# Design review: a minibinder for bacterial 6-carboxy-5,6,7,8-tetrahydropterin synthase

Target sequence: MEEIELSKTFGFEAAHFLPNVPEGHKCKRMHGHSFRFAVYLKGEIDPHTGWIMDFGELKSIVKPILDEHLDHYVLNDVPGLENPTSENIAVWLWNQLKPKLPLLDKITLYETCTSSCVYRGPKK

Starting binder sequence: GSGLSDAEVERLQRALVREYMAEYSFKVDATPREYRQLVPLFREIAREYAEGGMTFEEFKNFLVGASIRVKRENQ

The two are predicted to dock like this:
């Protein structure tokens, strides 16, 4: 049984602050990032098309979520992201995407070039 | 501690505000009202940077945050 992992990278710019960090922590102050994340699908190759999913279709599912909720927003105003750590953003993305992407296996989120978190969905 | 005199801090602050207001007002398509709201925010952030209170990466992140906040507040 051939199983393939497919991925596509997306980006958005947003502002946030972390309300629950200690007093005086710089992240408690409003700041912005160019966030990057990768969506990973895992599944079997369709023998007719030869792919797991069309990259264009994947983009058409993910981009509206970014455009309507994240890109150029203050994340703290997004329902479910009142405490918008990288971890909570990754979980939020999963919850938005998993119903529309049943093959979603993993999300990797980069807040900076060198800092990332990986979310593989809720524990079973 | 930047090690700069007060006059050097003021000069650096003015140069940073001039440069980054031009860049960010264009990037966010700022209205004249939004431009006027951004100036004092950029001045404060630039002064803190010039005084050694943050890294250059932090400085840019704070400018991005201020720009997005002002755009959202005026919608």
């Amino acid at each position: 049984m051939e199983e393939i992992e497919l991925s596509k990278t997306f980006g958005f710019e947003a502002a946030h602050f972390l309300p629950n960090v200690p007093e005086g922590h710089k992240c408690k102050r409003m700041h912005g990032h160019s966030f990057r994340f990768a969506v990973y699908l895992k599944g079997e190759i369709d023998p007719h098309t030869g792919w797991i999913m069309d990259f264009g279709e994947l983009k058409s599912i993910v981009k509206p979520i970014l455009d309507e909720h994240l890109d150029h927003y203050v994340l703290n105003d997004v329902p479910g992201l009142e405490n918008p750590t990288s971890e909570n953003i990754a979980v939020w993305l999963w919850n938005q995407l998993k119903p529309k992407l049943p093959l979603l296996d993993k999300i990797t989120l980069y807040e900076t070039c060198t800092s990332s978190c990986v979310y593989r969905g809720p524990k079973k | 501690g930047s090690g700069l005199s007060d006059a050097e801090v003021e000069r650096l602050q003015r140069a940073l505000v001039r440069e980054y207001m031009a860049e960010y007002s264009f990037k966010v398509d700022a209205t004249p009202r939004e431009y006027r709201q951004l100036v004092p925010l950029f001045r404060e952030i630039a002064r803190e940077y010039a005084e050694g209170g943050m890294t250059f990466e932090e400085f840019k992140n704070f400018l991005v945050g201020a720009s997005i906040r002002v755009k959202r507040e005026n919608q």

The site on 6-carboxy-5,6,7,8-tetrahydropterin synthase brings together separate stretches of its chain. One runs from the helical Lys26, through Arg29 and Met30 in a loop, into a strand bearing His31, Gly32 and His33. Beside it lie strand residues Glu13, Ala14 and Ala15, and a loop carrying His72, Tyr73 and Val74.

The 75-residue starting binder meets this surface mainly with helix 3, from Glu58 to Arg72. Glu48 in helix 2 and Gly53 in the connecting loop also reach the target.

All structures here, and all verdicts on whether a substitution helps or harms binding, are computed rather than measured. Each round modifies the template, meaning the best design so far, and is compared with it.

## Contacts with target Lys26, Arg29 and Met30

Round 1 makes E58N, and predicted affinity is lower. In the template, Glu58 of binder helix 3 lies against target Lys26 and forms a salt bridge with it. Asparagine is shorter and neutral, so it probably gives up both the reach and the charge that suit a lysine partner. The variant cannot be placed reliably on the target, so this reading rests on the old contacts alone.

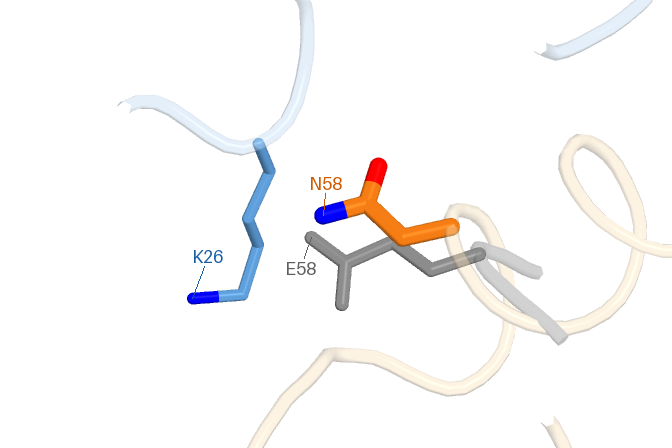
E58N beside target Lys26, with the old side chain in gray, the new one in orange and the target in blue. The close-ups each come from a single predicted structure, whose polar contacts are dashed; the text counts only contacts that most of the models share.

Round 2 tries E58G+R69V, which gives a predicted loss. Glycine removes the side chain that pairs with target Lys26, while valine shortens the one that rests on target Met30. Both residues also favor a helix less than those they replace. No dependable model of the complex emerges, and the cost cannot be divided between the substitutions.

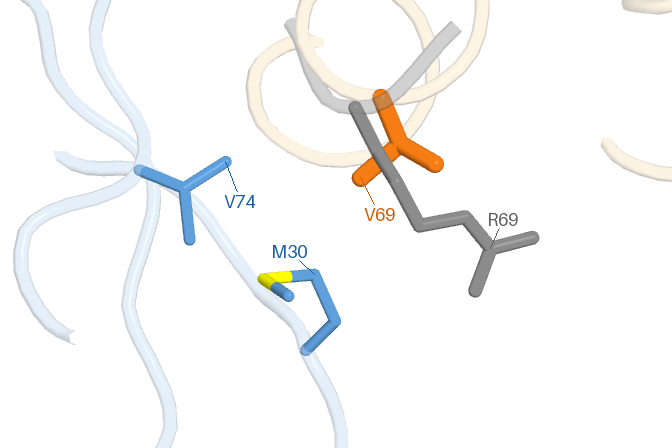
R69V with target Met30 and Val74.

In round 3, E48Q weakens the modelled interaction. Binder Glu48 reaches from helix 2 to form a salt bridge with target Arg29. Glutamine has nearly the same size and can still make hydrogen bonds, so the result suggests that the negative charge itself is useful, although the variant's placement is uncertain. The starting design remains the template.

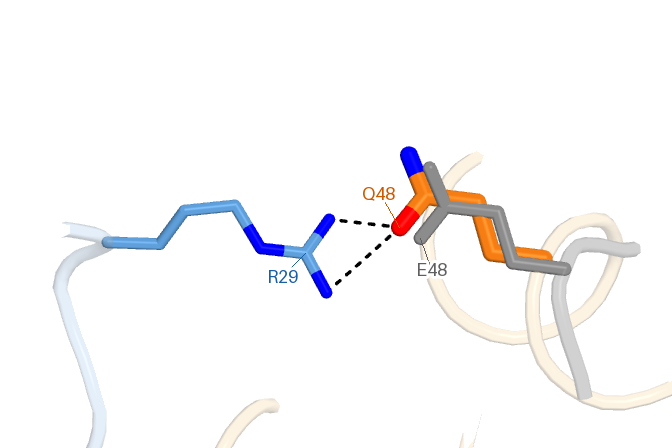
E48Q next to target Arg29.

Round 4 makes R69Q, and predicted affinity is higher. Both the old arginine and the new glutamine in helix 3 rest against target Met30, so the contacts do not explain the difference. One possibility is that glutamine supplies enough side chain to cover the methionine while removing a positive charge from a face that approaches target Lys26 and Arg29. R69Q is carried forward.

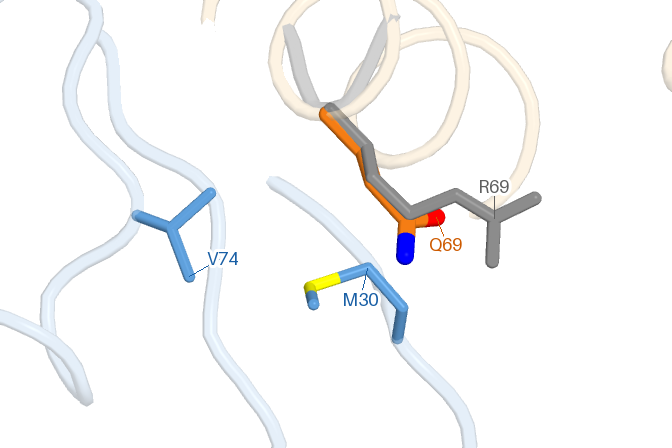
R69Q with target Met30 and Val74.

## The helices facing target Glu13, Arg29 and His31

Round 5 combines S25G+F62M, and predicted affinity decreases sharply. Binder Ser25, in helix 1, has no persistent contact with the target, whereas Phe62 in helix 3 lies against target Arg29 and His31. Methionine keeps the hydrophobic character but lacks the flat ring, and glycine could loosen helix 1. With no trustworthy bound structure for the variant, either or both may be responsible.

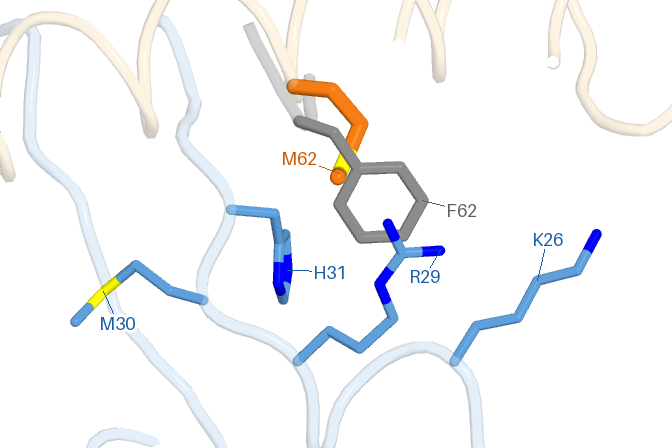
F62M among target Lys26, Arg29, Met30 and His31.

K27D, in round 6, is computed to be unfavorable. In the current template, Lys27 of binder helix 1 forms a salt bridge with target Glu13. Aspartate would put a short acidic side chain opposite another acid, probably turning attraction into repulsion. Where the variant would sit is unresolved.

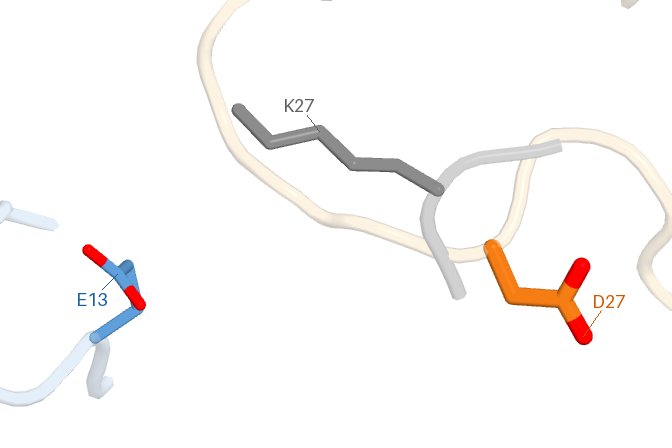
K27D opposite target Glu13.

Round 7 introduces I45Q, with a large predicted loss. Ile45 in binder helix 2 only grazes target Arg29, too little contact to account for an effect of this size, and the variant has no well-defined position on the target. The isoleucine may instead help hold the binder's helices together, a job for which a polar glutamine is poorly suited.

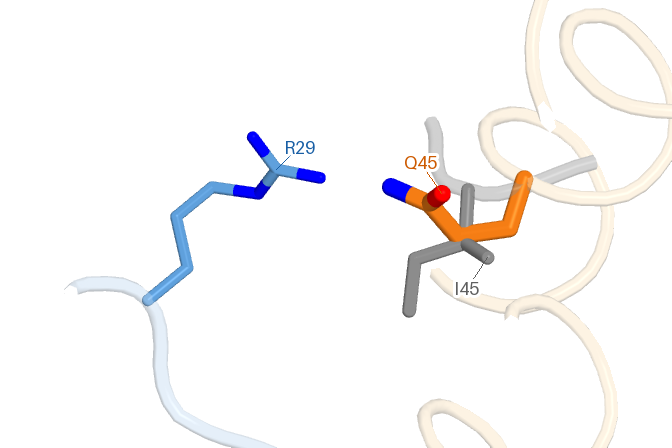
I45Q near target Arg29.

With F62Q in round 8, the modelled interaction gets much weaker. This substitution isolates binder position 62, where the phenyl ring meets target Arg29 and His31. An aromatic ring offers a broad, rigid surface to arginine and histidine side chains, and a flexible polar amide probably cannot replace it. The prediction does not settle on a bound arrangement for the glutamine variant.

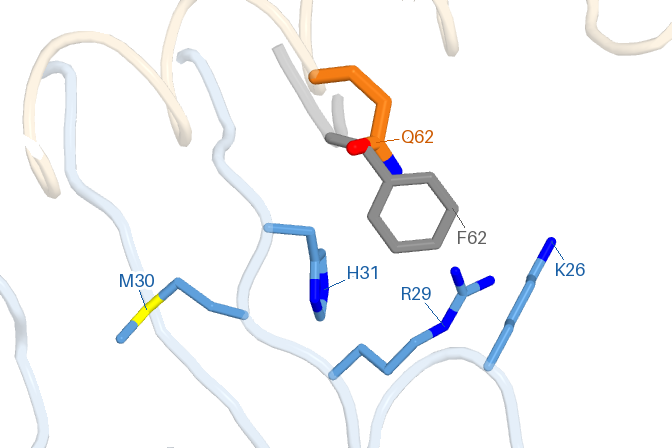
F62Q among target Lys26, Arg29, Met30 and His31.

Round 9 pairs F62N+Q69N, and predicted affinity is far lower. Both helix 3 side chains become shorter: one loses the ring that meets target Arg29 and His31, and the other loses a methylene of reach toward target Met30. The new contacts cannot be read with confidence. Round 8 suggests that losing the ring could be enough, so the effect of Q69N remains unknown.

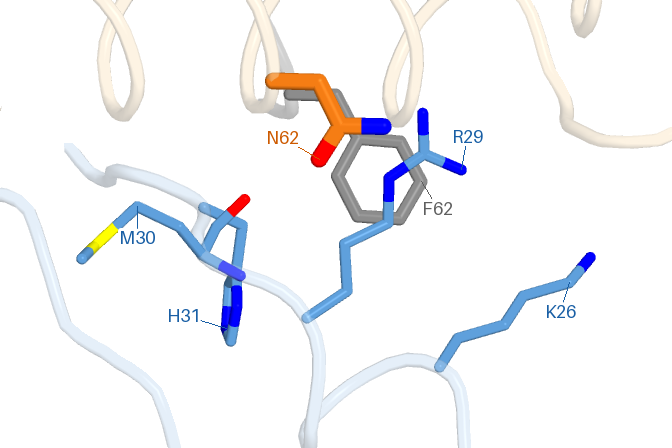
F62N laid onto the template's pose, with target Lys26, Arg29, Met30 and His31.

In round 10, E48R is computed to be strongly unfavorable. The binder glutamate that pairs with target Arg29 becomes an arginine itself, and no reliable complex results. Taken with round 3, this suggests an electrostatic ordering at position 48: negative is preferred, neutral is worse, and positive is worse again. The template still carries only R69Q.

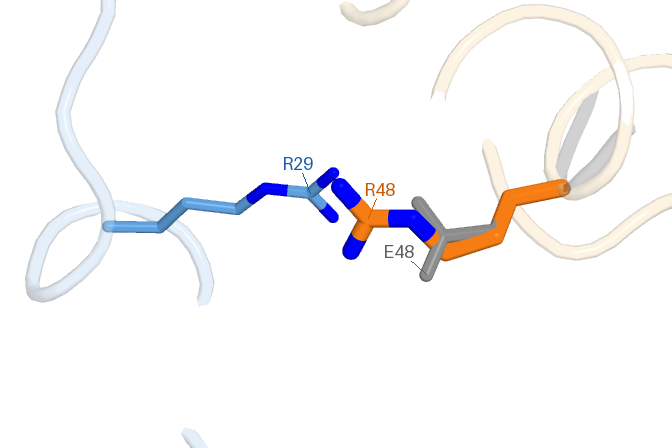
E48R superimposed on the template's pose, beside target Arg29.

## Binder positions near the target's strands

Round 11 makes G53W+G65V, and predicted affinity decreases steeply. In this template, the binder's loop residue Gly53 just brushes target Lys26, while Gly65 in helix 3 lies in light contact with target Ala15, Met30, His31 and Gly32. A glycine facing such a surface may be what lets the helix approach closely, in which case valine would wedge the two proteins apart. Tryptophan could also disturb the loop. The variant's placement is too uncertain to separate these explanations.

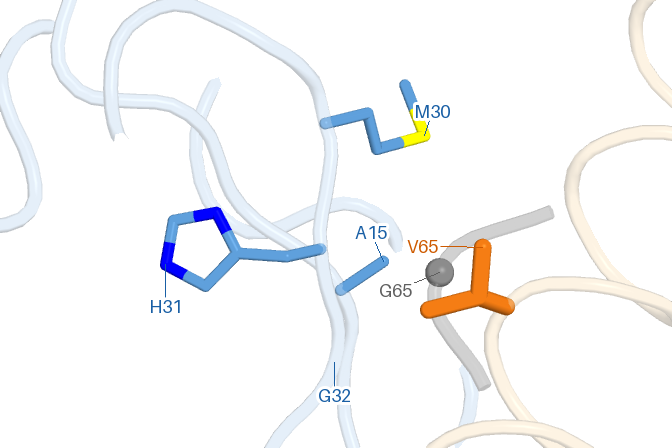
G65V facing target Ala15, Met30, His31 and Gly32.

Round 12 introduces V28Y, with a predicted gain. Val28 in binder helix 1 makes no lasting contact with the target, but Tyr28 forms a hydrogen bond to target Glu13 and lies against target His72. The longer side chain appears to span a gap that valine cannot, offering a ring to the histidine and a hydroxyl suited to the acid. V28Y joins R69Q in the template.

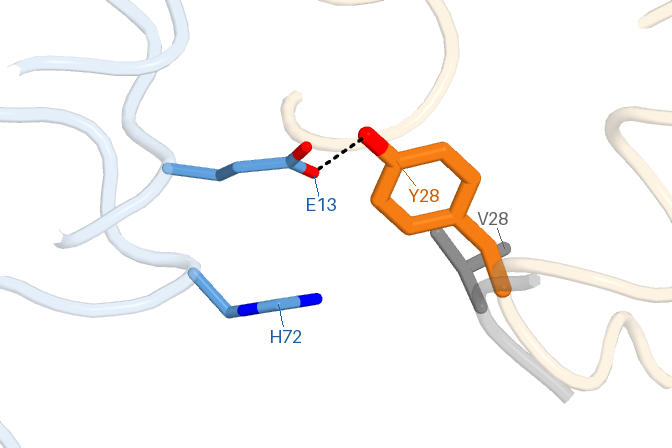
V28Y with target Glu13 and His72.

## Along the binding face of helix 3

Round 13 applies F62Q to the updated template, and predicted affinity is again far lower. The ring that rests on target Arg29 and His31 is gone, and the binder has no convincing placement. The added contacts of binder Tyr28 apparently cannot make up for losing this part of the interface.

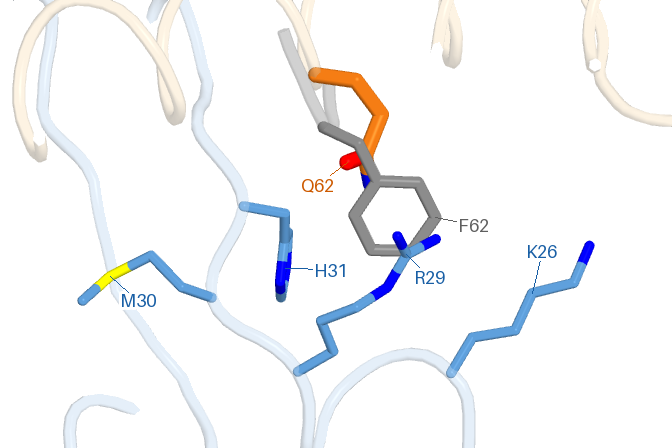
F62Q with target Lys26, Arg29, Met30 and His31.

E48R+N61Q, in round 14, brings a large predicted loss. Binder Glu48 normally pairs with target Arg29, and binder Asn61 shares a hydrogen bond with target Gly32, main chain to main chain. Glutamine could in principle keep that bond, but the model is too uncertain to show whether it does. Since E48R alone is very costly in round 10, this result says little about N61Q.

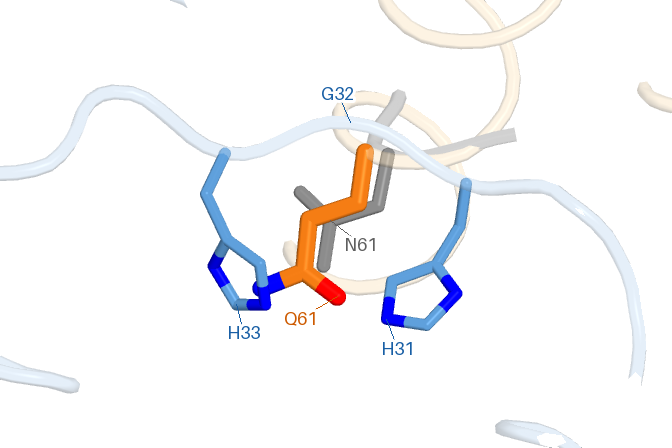
N61Q alongside target His31, Gly32 and His33.

Round 15 tests F62M alone, and the modelled interaction gets weaker. Binder Met62 still lies against target Arg29 but loses the contact that phenylalanine makes with target His31. The penalty is smaller than for glutamine, consistent with a hydrophobic chain doing part of the ring's job. It is also smaller than for S25G+F62M, which hints that S25G adds its own cost in round 5, although the templates differ.

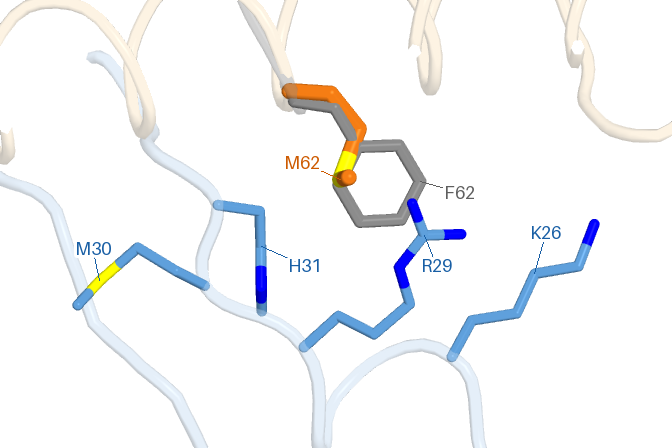
F62M with target Lys26, Arg29, Met30 and His31.

Round 16 combines G53Y+F62W, and predicted affinity decreases greatly. Binder Trp62 retains contact with target Arg29 and His31, but Tyr53 loses the backbone hydrogen bond that Gly53 makes to target Lys26. The salt bridge between binder Glu48 and target Arg29 also disappears. Elsewhere, binder Glu57 now touches target Thr112 and forms a hydrogen bond to the backbone of target Cys113, and binder Asn61 settles against target Gly32.

These changes suggest that the added bulk shifts the binder on the site, and that the new contacts do not repay the lost ones. Neither substitution is tested alone, so the result cannot be assigned to tryptophan or to tyrosine.

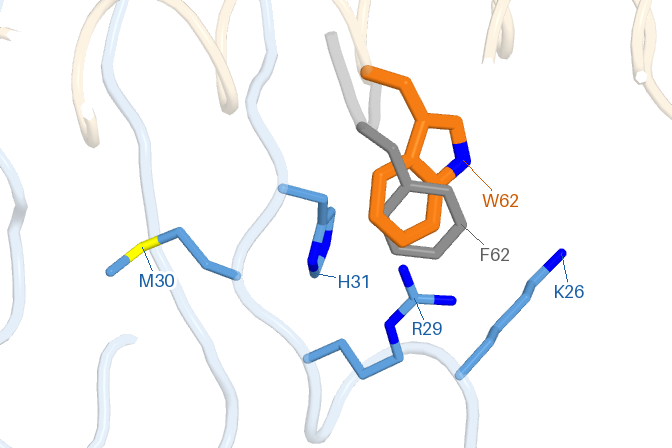
F62W among target Lys26, Arg29, Met30 and His31.

In round 17, I68V makes the modelled interaction much weaker. Binder Ile68 fits against target Ala14, Ala15, His72 and Tyr73, where a strand meets a loop. Valine keeps the other contacts but no longer reaches Ala14. So large a penalty for one carbon suggests a closely fitted patch that needs to be filled, and valine's lower helix propensity may add to it.

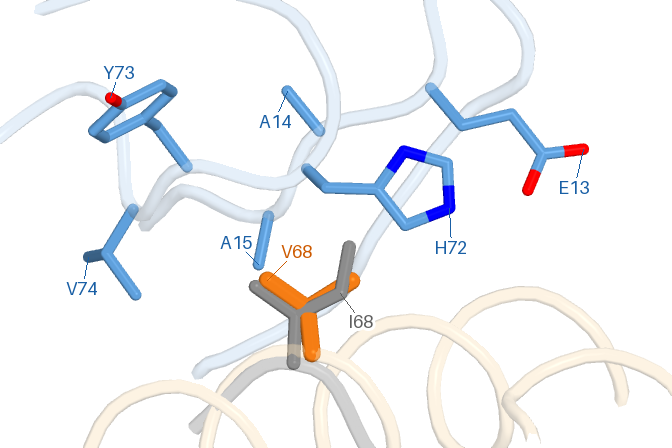
I68V with target Glu13, Ala14, Ala15, His72, Tyr73 and Val74.

R72P, in round 18, is computed to be highly unfavorable. In this template, binder Arg72 lies against target Val74 and forms a salt bridge with target Asp77. Proline has neither the charge nor the reach, and it lacks the backbone amide hydrogen needed to continue a helix. Lost contacts and a distorted end of helix 3 are both plausible causes, with no reliable bound model to choose between them. The template remains V28Y+R69Q.

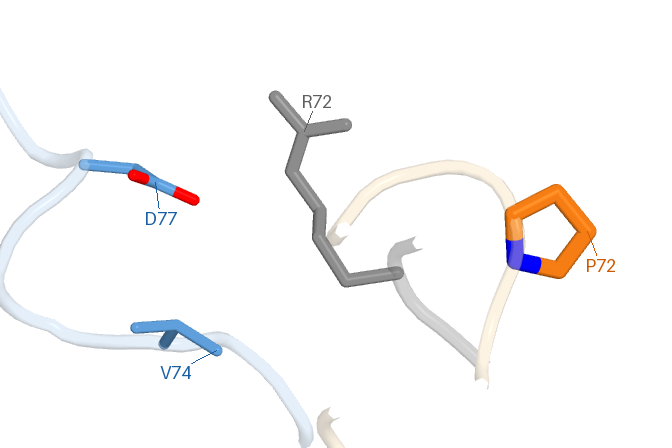
R72P laid onto the template's pose, with target Val74 and Asp77.

## The binder loop beside target Lys26

Round 19 combines G53E+M54L, and predicted affinity increases. Binder Glu53 preserves the backbone hydrogen bond to target Lys26, so that bond does not require glycine. Binder Met54 only skims target Lys26 and Arg29, whereas Leu54 sits against Lys26. Leucine may fit the lysine's hydrocarbon stem better, and glutamate may suit the positive surroundings, though it forms no salt bridge in the model. The gain belongs to the pair, and both substitutions are kept.

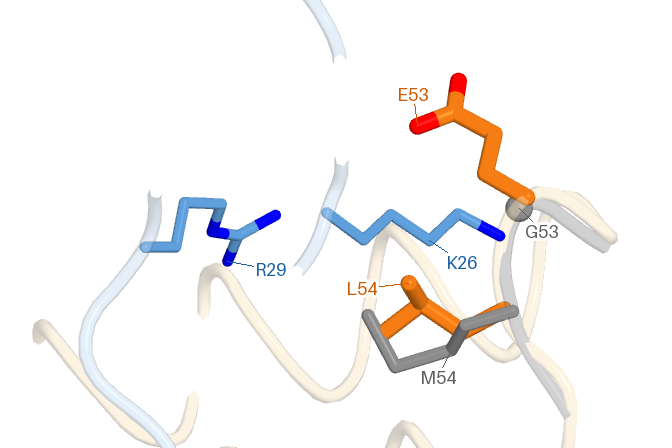
G53E+M54L beside target Lys26 and Arg29.

## The interface as a whole

The best design of the series is the round 19 variant, V28Y+G53E+M54L+R69Q. Its predicted affinity is far higher than that of the starting design, and its interface is modelled with confidence.

Final binder sequence: GSGLSDAEVERLQRALVREYMAEYSFKYDATPREYRQLVPLFREIAREYAEGELTFEEFKNFLVGASIQVKRENQ

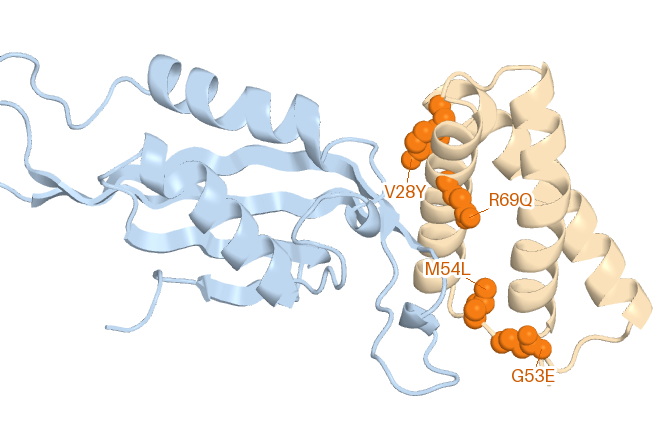
The whole final complex, with the target in pale blue, the binder in pale orange and the side chains that differ from the start as orange spheres.

The predictions favor an interface built around Phe62 and Ile68 of binder helix 3. In the final model, the phenylalanine lies among target Lys26, Arg29, Met30 and His31, and the isoleucine meets target Glu13, Ala14, Ala15, His72 and Tyr73. Nearby, binder Val64 rests on target Glu13 and Gly32, and the backbone of binder Asn61 bonds to that of target Gly32. The side chain preferences at positions 61 and 64 remain open.

Around this center, the predictions favor complementary charges: binder Lys27 for target Glu13, binder Glu48 for target Arg29, and binder Glu58 for target Lys26. They also prefer tyrosine to valine at binder position 28, glutamine to arginine at 69, and Glu53 together with Leu54 in the loop.

The computed losses argue against neutralizing or reversing the salt-bridging charges, removing the ring at binder position 62, shortening Ile68, making Ile45 polar, or placing proline at 72. Large aromatics at binder position 53, valine at 65, tryptophan at 62 and glycine at 25 also deserve caution, though each appears only in combination with another substitution.